# Side-chain variation in a nanobody modelled against a head decoration protein

The starting design is a 121-residue nanobody that sits across strands and adjoining loops of its target, a head decoration protein from Eubacteriales. All structures and effects described here are computed predictions, plausible but untested by experiment.

Target sequence: MANLVEKREFTPKKFYAGEFPVVTDTGTAGKEIAQYDMIMSVTDSTSGAVTLEPATTAGIANVVGIAVNAAKAEEPVVYIMTGEVFADAVNIGAVDAAAAKAALRKLSIFLK

Starting design: QWQLVESGGGLVQAGGSLRLSCTASGFTFSTYYMGWYRQTAGNEREWVALIEPDGGTLYADSVKGRFTISRDNAKNTVYLQMNSLKPEDTAVYYCTALTVRPGSLDVDNYWGQGTPVTVSS

A model of the two together, with the target as the first chain:
């Protein structure tokens, strides 16, 4: 779980938009991940080890969910695999919004 | 409304053992991811161990085989059993709690106040 040296907004940001069941998993950050980043799996071609990184356009097919906690490289990331979440809460970086919505919908993550 | 209270820290000789406890109040403990971080003077906090709601465990490479995280949901308590302690394990140890259940306005990510551990050579 992440180091809590954080920069705060005073207005809390809502994440969950409904009661759709939330299923989670835990992985290892391959690089820094921010809370609520859409994340993708990255497989090392030599060792087969899988880590998690903020999703990119090139990696859209490997999106696995949305990070619940911020993490430095090598730290654990808890992420949702399913759920209803506010679109404004999710960090999709440079990924096209329609592409992100479609990728997440395939997982049963529904942007609202 | 809720608290995490760590205990069990202290001074111990290298090669010794300590058991840290963290007791939670004010929330439904069984649904939380529980964990331990540690911090040495002048450094950022370092992840040590995580235990999932269903009991799965993960450890930092530096503590694998020496530390064991466990939980007792009836007592709302997570433990860190630290064996074969080394001087480099000297740190303040922090308990953490994270929930991802629907029904919260936000994801809860809580930290205790810390319990100091000193391992002398």
């Amino acid at each position: 779980m992440a180091n809590l040296v954080e920069k705060r907004e005073f207005t809390p940001k809502k994440f969950y938009a409904g009661e759709f069941p939330v299923v989670t998993d835990t992985g290892t950050a391959g690089k820094e991940i921010a809370q609520y980043d859409m994340i993708m799996s990255v497989t090392d071609s030599t060792s087969g080890a899988v880590t998690l990184e903020p999703a990119t356009t090139a990696g859209i097919a490997n999106v696995v969910g949305i990070a619940v906690n911020a993490a430095k490289a090598e730290e654990p990331v808890v992420y949702i695999m399913t759920g209803e979440v506010f679109a404004d809460a999710v960090n999709i970086g440079a990924v096209d919004a329609a592409a992100a919505k479609a990728a997440l919908r395939k997982l049963s993550i529904f942007l609202k | 409304q809720w608290q995490l209270v760590e205990s069990g820290g202290g001074l111990v000789q290298a090669g010794g053992s300590l058991r840290l406890s963290c007791t939670a109040s004010g929330f439904t403990f069984s649904t939380y991811y529980m964990g331990w971080y540690r911090q040495t003077a002048g450094n950022e906090r370092e992840w040590v161990a995580l235990i999932e709601p269903d009991g799965g465990t993960l450890y930092a490479d530096s503590v694998k085989g020496r530390f064991t995280i466990s939980r007792d949901n009836a007592k709302n308590t997570v433990y860190l059993q630290m064996n074969s302690l080394k001087p480099e394990d000297t740190a303040v140890y922090y308990c953490t709690a994270l929930t991802v259940r629907p029904g919260s306005l936000d994801v809860d990510n809580y930290w205790g106040q810390g319990t100091p551990v000193t391992v002398s050579s």

Numbering is sequential along each chain and follows no antibody scheme. The binder's CDR3 lays L98, V100, P102 and V107 over a largely hydrophobic surface formed by target Y16, V22, T24, Y36, V68, N69 and V78. In CDR1, Y33 touches target V78 and hydrogen-bonds to T24. In CDR2, E52 and L58 meet target T26. From the framework, E44 and the R45 backbone engage target K72, while W47 rests against target E75 and P76.

## 1. E52T + R101S + V107A

E52T + R101S + V107A is predicted to make the nanobody bind worse than the starting design. The candidate has no reliable placement. Alanine plausibly reaches less of target Y16, Y36 and V68 than valine does, although the other substitutions may contribute.

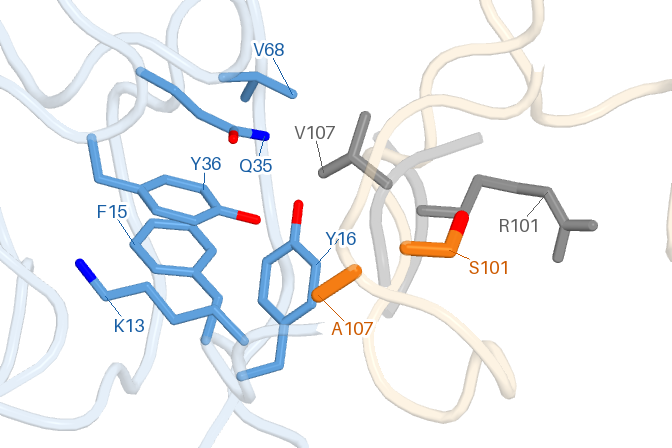
V107A and R101S, with old side chains in gray, new ones in orange and target residues, including Y16, Y36 and V68, in blue. Throughout, dashed lines are the polar contacts of just the one model drawn; some don't hold up in repeat predictions, and the text doesn't count them.

## 2. T96P + L98D + G103D

Predicted affinity following T96P + L98D + G103D turns out far lower. The pose is uncertain, but one likely cost is a charged aspartate where leucine covers target V68, N69 and V78. Proline may also distort the base of CDR3.

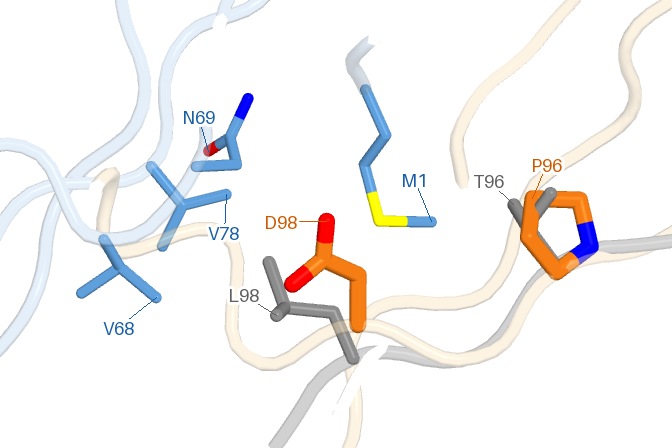
L98D and T96P overlaid on the earlier pose, with target V68, N69 and V78.

## 3. Y33N + L58I + V100P

As a result of Y33N + L58I + V100P, computed affinity decreases sharply, and no dependable complex emerges. Binder V100 normally makes a backbone hydrogen bond to target Y16, which proline could disrupt. Asparagine also removes the ring that lies against target V78.

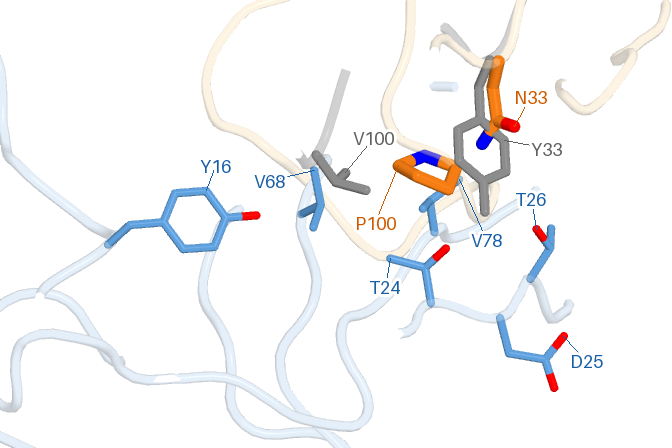
V100P and Y33N overlaid on the earlier pose, with target Y16, T24, V68 and V78.

## 4. Y33F + V107P + N109E

With Y33F + V107P + N109E in place, predicted binding rises, and this candidate becomes the running best. F33 gives up the hydrogen bond to target T24 but keeps its ring against V78. P107 retains target Y16 and V68 and exchanges Y36 for F15. Beside it, binder D106 gains contact with target K14 and a hydrogen bond to the F15 backbone, perhaps because proline stiffens the loop. Position 109 has no steady partner before or after. All three substitutions carry forward, with their individual shares unresolved.

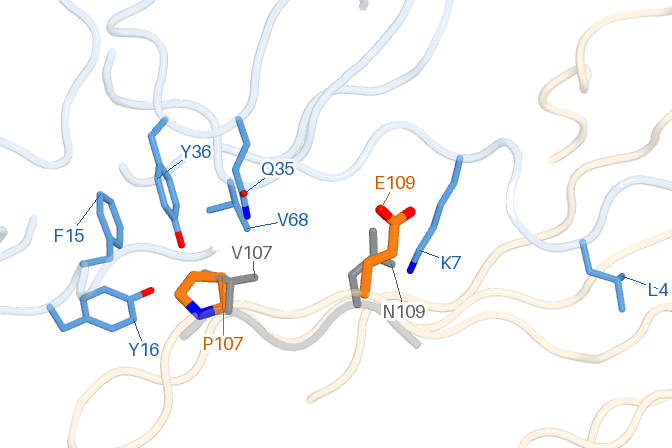
V107P and N109E, with target F15, Y16, Y36 and V68.

## 5. E52R + G103R + Y110W

E52R + G103R + Y110W is expected to make the nanobody bind far worse than the running best. All three side chains grow, and the glutamate that hydrogen-bonds to target T26 is lost. Crowding is possible, but the structure is too uncertain to show it.

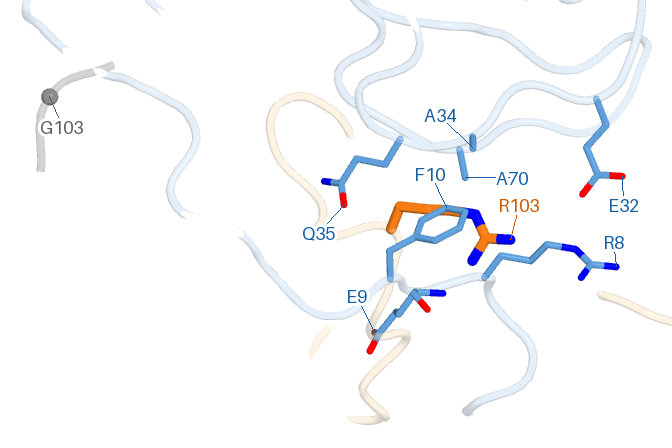
G103R overlaid on the earlier pose, with target R8, E9, F10 and Q35.

## 6. E52T + S104I + D106S

Modelled affinity following E52T + S104I + D106S turns out much lower, with no settled pose. In the running best, D106 hydrogen-bonds to the target backbone at F15 and Y16, and E52 to target T26. The shorter replacements may fail to span those distances.

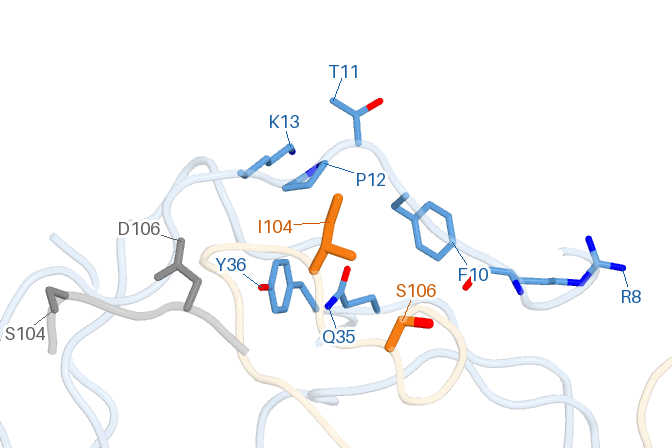
D106S and S104I overlaid on the earlier pose, with target F10, P12, K13 and Y36.

## 7. L58I + L98F

As a result of L58I + L98F, predicted affinity decreases greatly. Both positions keep their target partners, T26 for I58 and V68, N69 and V78 for F98, but the pose shifts. Binder D106 loses target K14 and its hydrogen bond to F15, while P107 moves from target F15 to F10. The larger ring or the altered branching may displace the binder, so that local contacts survive at the expense of distant ones.

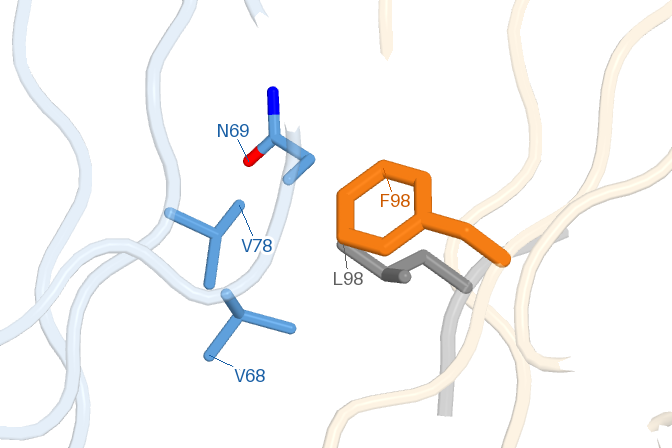
L98F, with target V68, N69 and V78.

## 8. E52H + G103I + Y110Q

With E52H + G103I + Y110Q in place, computed binding falls steeply, and the binder's position is unresolved. Histidine may not reproduce the hydrogen bond to target T26. Binder G103 has no steady contact, but isoleucine could forbid a loop shape that glycine allows.

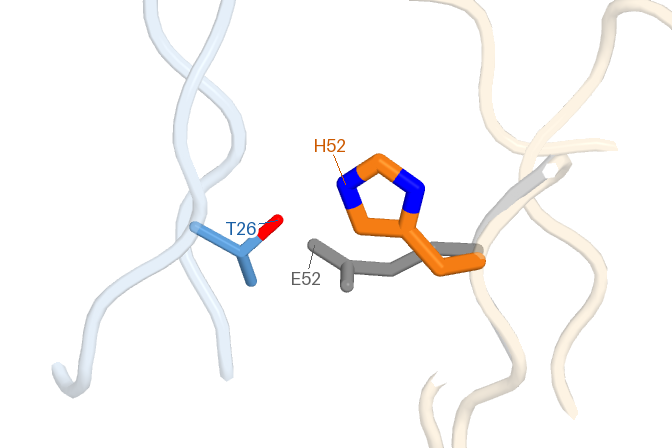
E52H overlaid on the earlier pose, with target T26.

## 9. E52Y + S104P

E52Y + S104P is predicted to make the nanobody bind much worse. Removing the negative charge near target D25 might seem helpful, yet tyrosine may fit poorly beside T26, and proline may bend CDR3 unfavorably. Without a trustworthy pose, both explanations remain open.

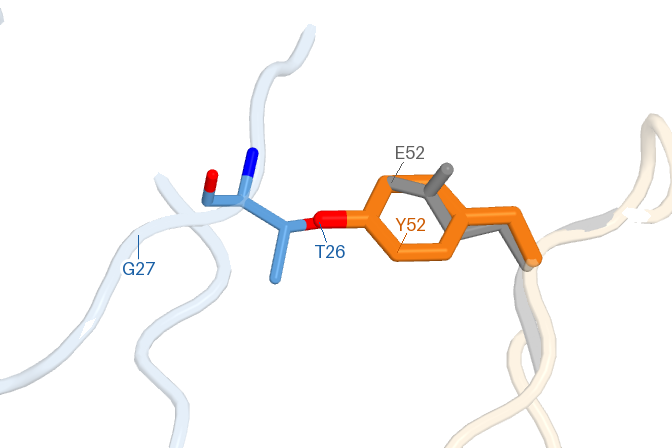
E52Y overlaid on the earlier pose, with target T26 and G27.

## 10. R101G + P107N

Expected affinity following R101G + P107N turns out far lower. Polar N107 keeps none of proline's contacts with target F15, Y16 and V68, and the pose shifts. G101 gains a backbone hydrogen bond to target Y16 as binder V100 loses its own, and D106 loses target K14 and its bond to F15. This suggests that a nonpolar residue at 107 helps anchor the loop, though added flexibility at 101 may matter too.

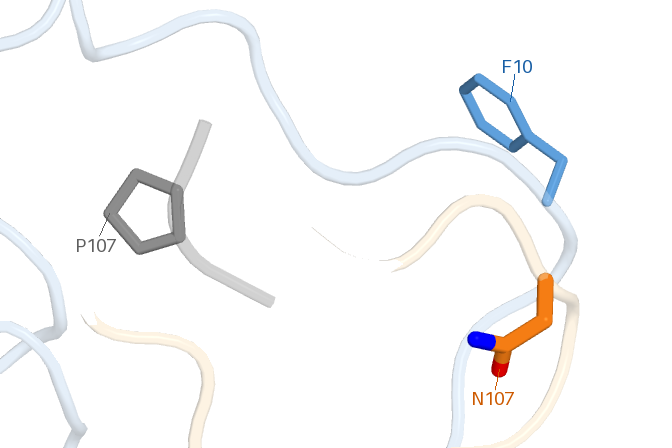
P107N, with the old binder overlaid on the new pose and target F10 drawn.

## 11. L58H + R101T

As a result of L58H + R101T, modelled affinity decreases sharply, and the complex is poorly defined. Histidine may suit target T26 less well than leucine does. Binder R101 only grazes target Y16, so its contacts explain little.

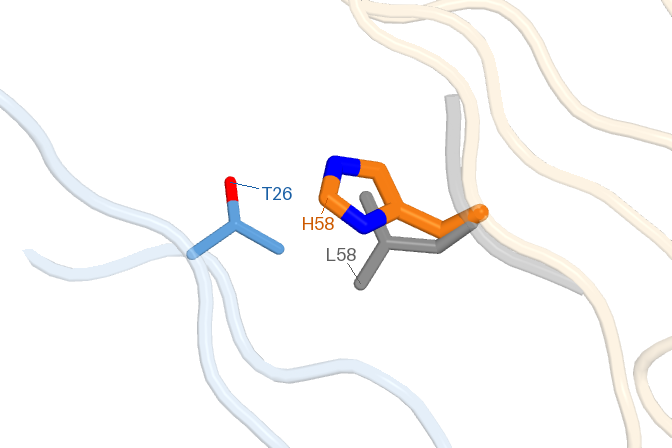
L58H overlaid on the earlier pose, with target T26.

## 12. T99R + V100S + Y110F

With T99R + V100S + Y110F in place, predicted binding falls a long way, leaving no credible pose. Serine lacks the methyl groups that valine sets against target T24 and V68. Arginine may also crowd a spot where threonine just brushes V68.

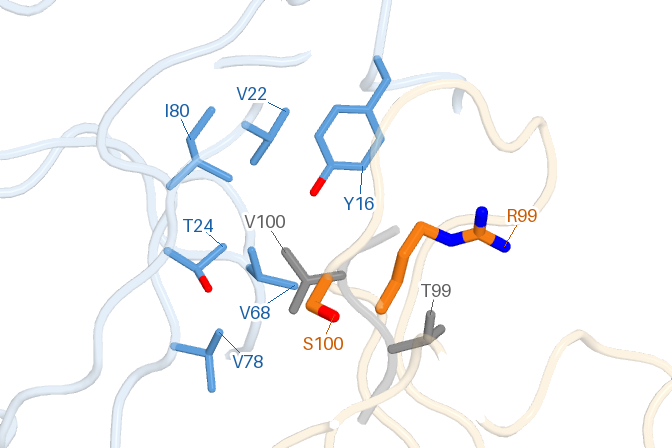
V100S and T99R, with target Y16, T24, V68 and V78.

## 13. P102F + D106Q + P107F

P102F + D106Q + P107F is computed to make the nanobody bind far worse. Large rings replace compact prolines that together meet target F15, Y16, V22 and V68, and glutamine replaces a hydrogen-bonding aspartate. Placement is unreliable, so overfilling and lost rigidity remain inferences.

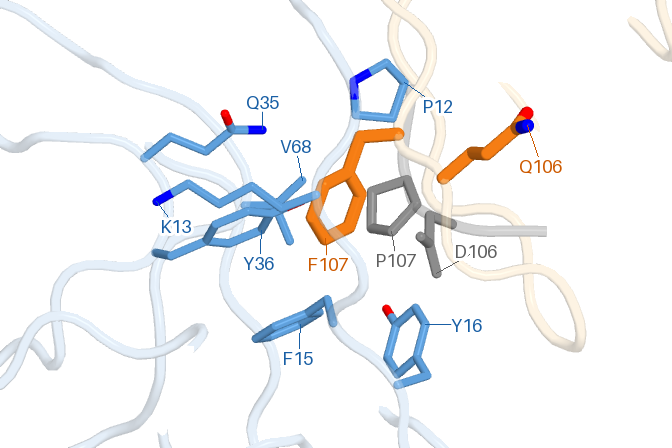
P107F and D106Q, with target F15, Y16, Y36 and V68.

## 14. F33Y + P107V

Predicted affinity following F33Y + P107V turns out lower. Y33 regains its hydrogen bond to target T24 and, along with binder E52, leans on target T26, which binder L58 no longer touches. V107 keeps target V68 but loses F15 and Y16. Since this sequence is the starting design plus N109E, the comparison favors F33 and P107 as a pair, despite the restored hydrogen bond.

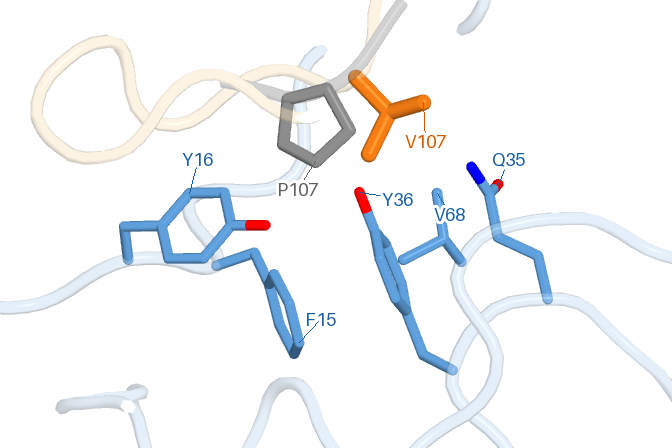
P107V, with target F15, Y16, Y36 and V68.

## 15. E52T + P102L + G103D

As a result of E52T + P102L + G103D, expected affinity decreases greatly, and no clear binding mode appears. Replacing the proline–glycine pair may undo a turn that holds position 102 against target Y16 and V22. The hydrogen bond to target T26 is also at risk.

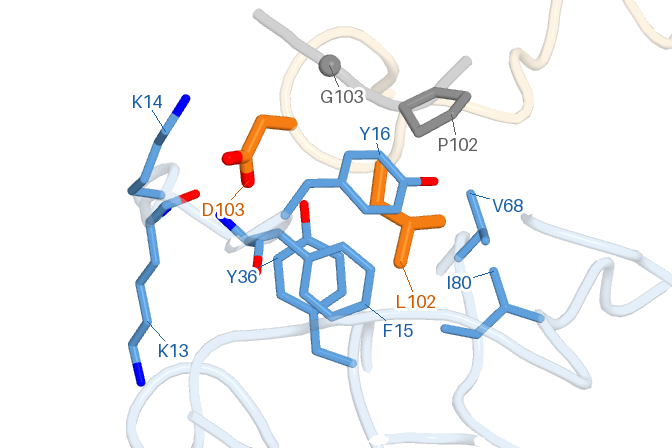
P102L and G103D overlaid on the earlier pose, with target K14, F15 and Y16.

## 16. V100Y + D106E

With V100Y + D106E in place, modelled binding falls steeply, and the geometry is doubtful. Tyrosine may be too large for valine's place beside target T24 and V68. Glutamate keeps the charge at 106, but its extra length could misalign the bonds to the target backbone.

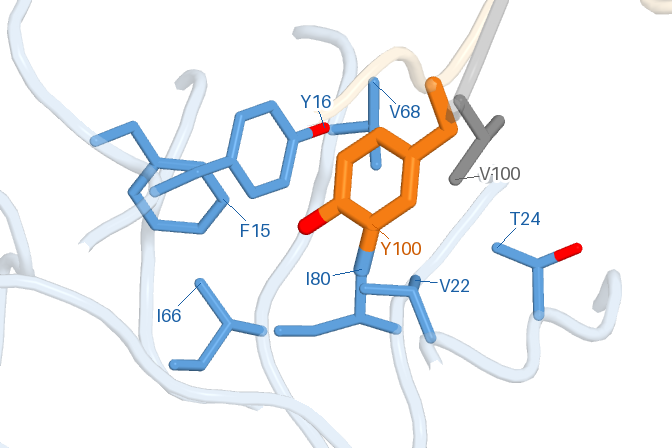
V100Y, with target Y16, V22, T24 and V68.

## 17. L58Y + L98E

L58Y + L98E is predicted to make the nanobody bind much worse, and the binder cannot be placed with confidence. As in candidate 2, an acid facing target V68 and V78 would probably shed water without gaining a charged partner. Tyrosine also adds bulk beside target T26.

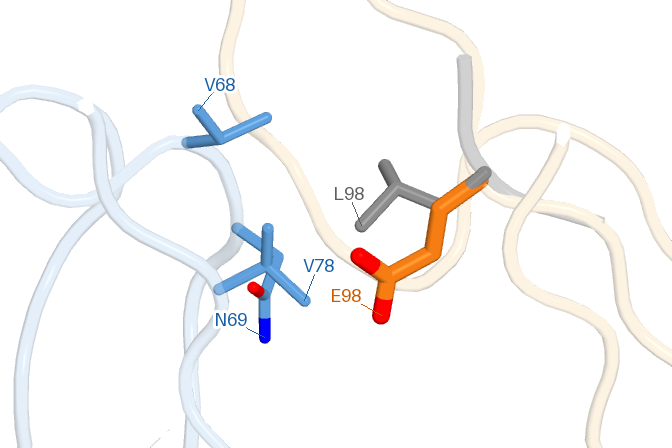
L98E overlaid on the earlier pose, with target V68, N69 and V78.

## 18. T99G + P107V

Computed affinity following T99G + P107V turns out higher, and this candidate becomes the running best. G99 gives up only a glancing contact with target V68. V107 loses target F15 but lies against Y16, Y36 and V68 and adds a backbone hydrogen bond to Y36. In candidate 14 the same valine reaches only V68, so its fit appears to depend on context. Glycine may let the loop settle differently, although position 33 also differs between those candidates.

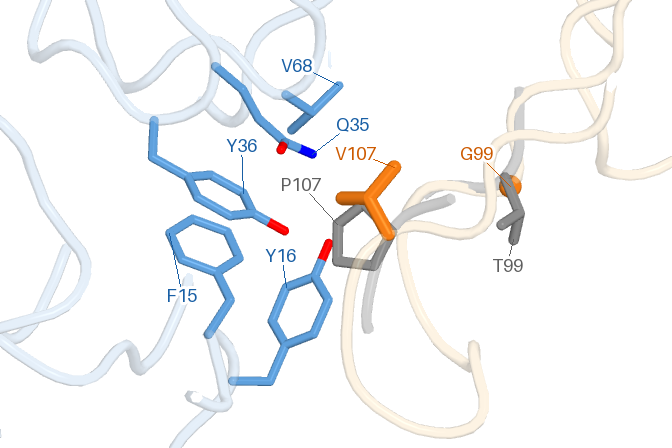
P107V and T99G, with target F15, Y16, Y36 and V68.

## The final design and what the target favors

Candidate 18 is the best overall: QWQLVESGGGLVQAGGSLRLSCTASGFTFSTYFMGWYRQTAGNEREWVALIEPDGGTLYADSVKGRFTISRDNAKNTVYLQMNSLKPEDTAVYYCTALGVRPGSLDVDEYWGQGTPVTVSS

It differs from the starting design by Y33F + T99G + N109E and is predicted to bind far better, with moderate confidence in the modelled interface.

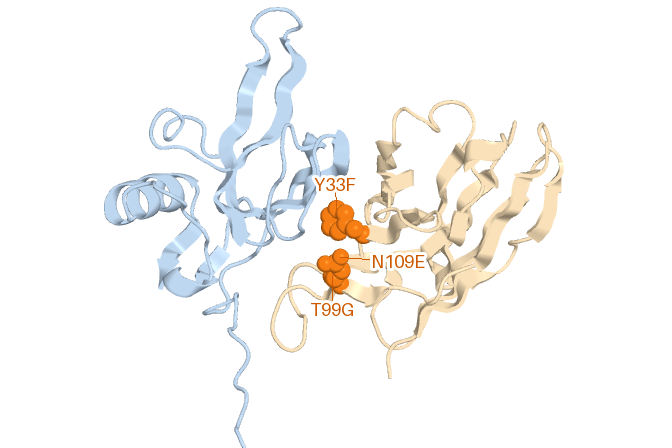
The final complex, with the target in pale blue, the binder in pale orange and side chains that differ from the start as orange spheres.

The predictions favor modestly sized nonpolar side chains in CDR3: L98 against target N69 and V78, V100 against target T24 and V68, and valine or, depending on context, proline at 107 against target Y16 and V68. Backbone hydrogen bonds to target Y16 and Y36 accompany this packing in the final design.

Around that core, the favored binder sets an aromatic ring at 33 on target V78, and a hydrogen-bonding E52 and aliphatic L58 at target T26. Binder E44 and R45 engage target K72, and W47 and L50 cover target P76, although these positions are never varied. G99 and E109 belong to improved candidates without making steady contacts.

The predictions disfavor charge or extra bulk at 98, polar or aromatic replacements at 100 and 107, proline at 100, and replacement of E52, L58, P102, G103 or D106. Because every candidate combines substitutions, these cautions rest on patterns across candidates and do not establish the effect of any single change.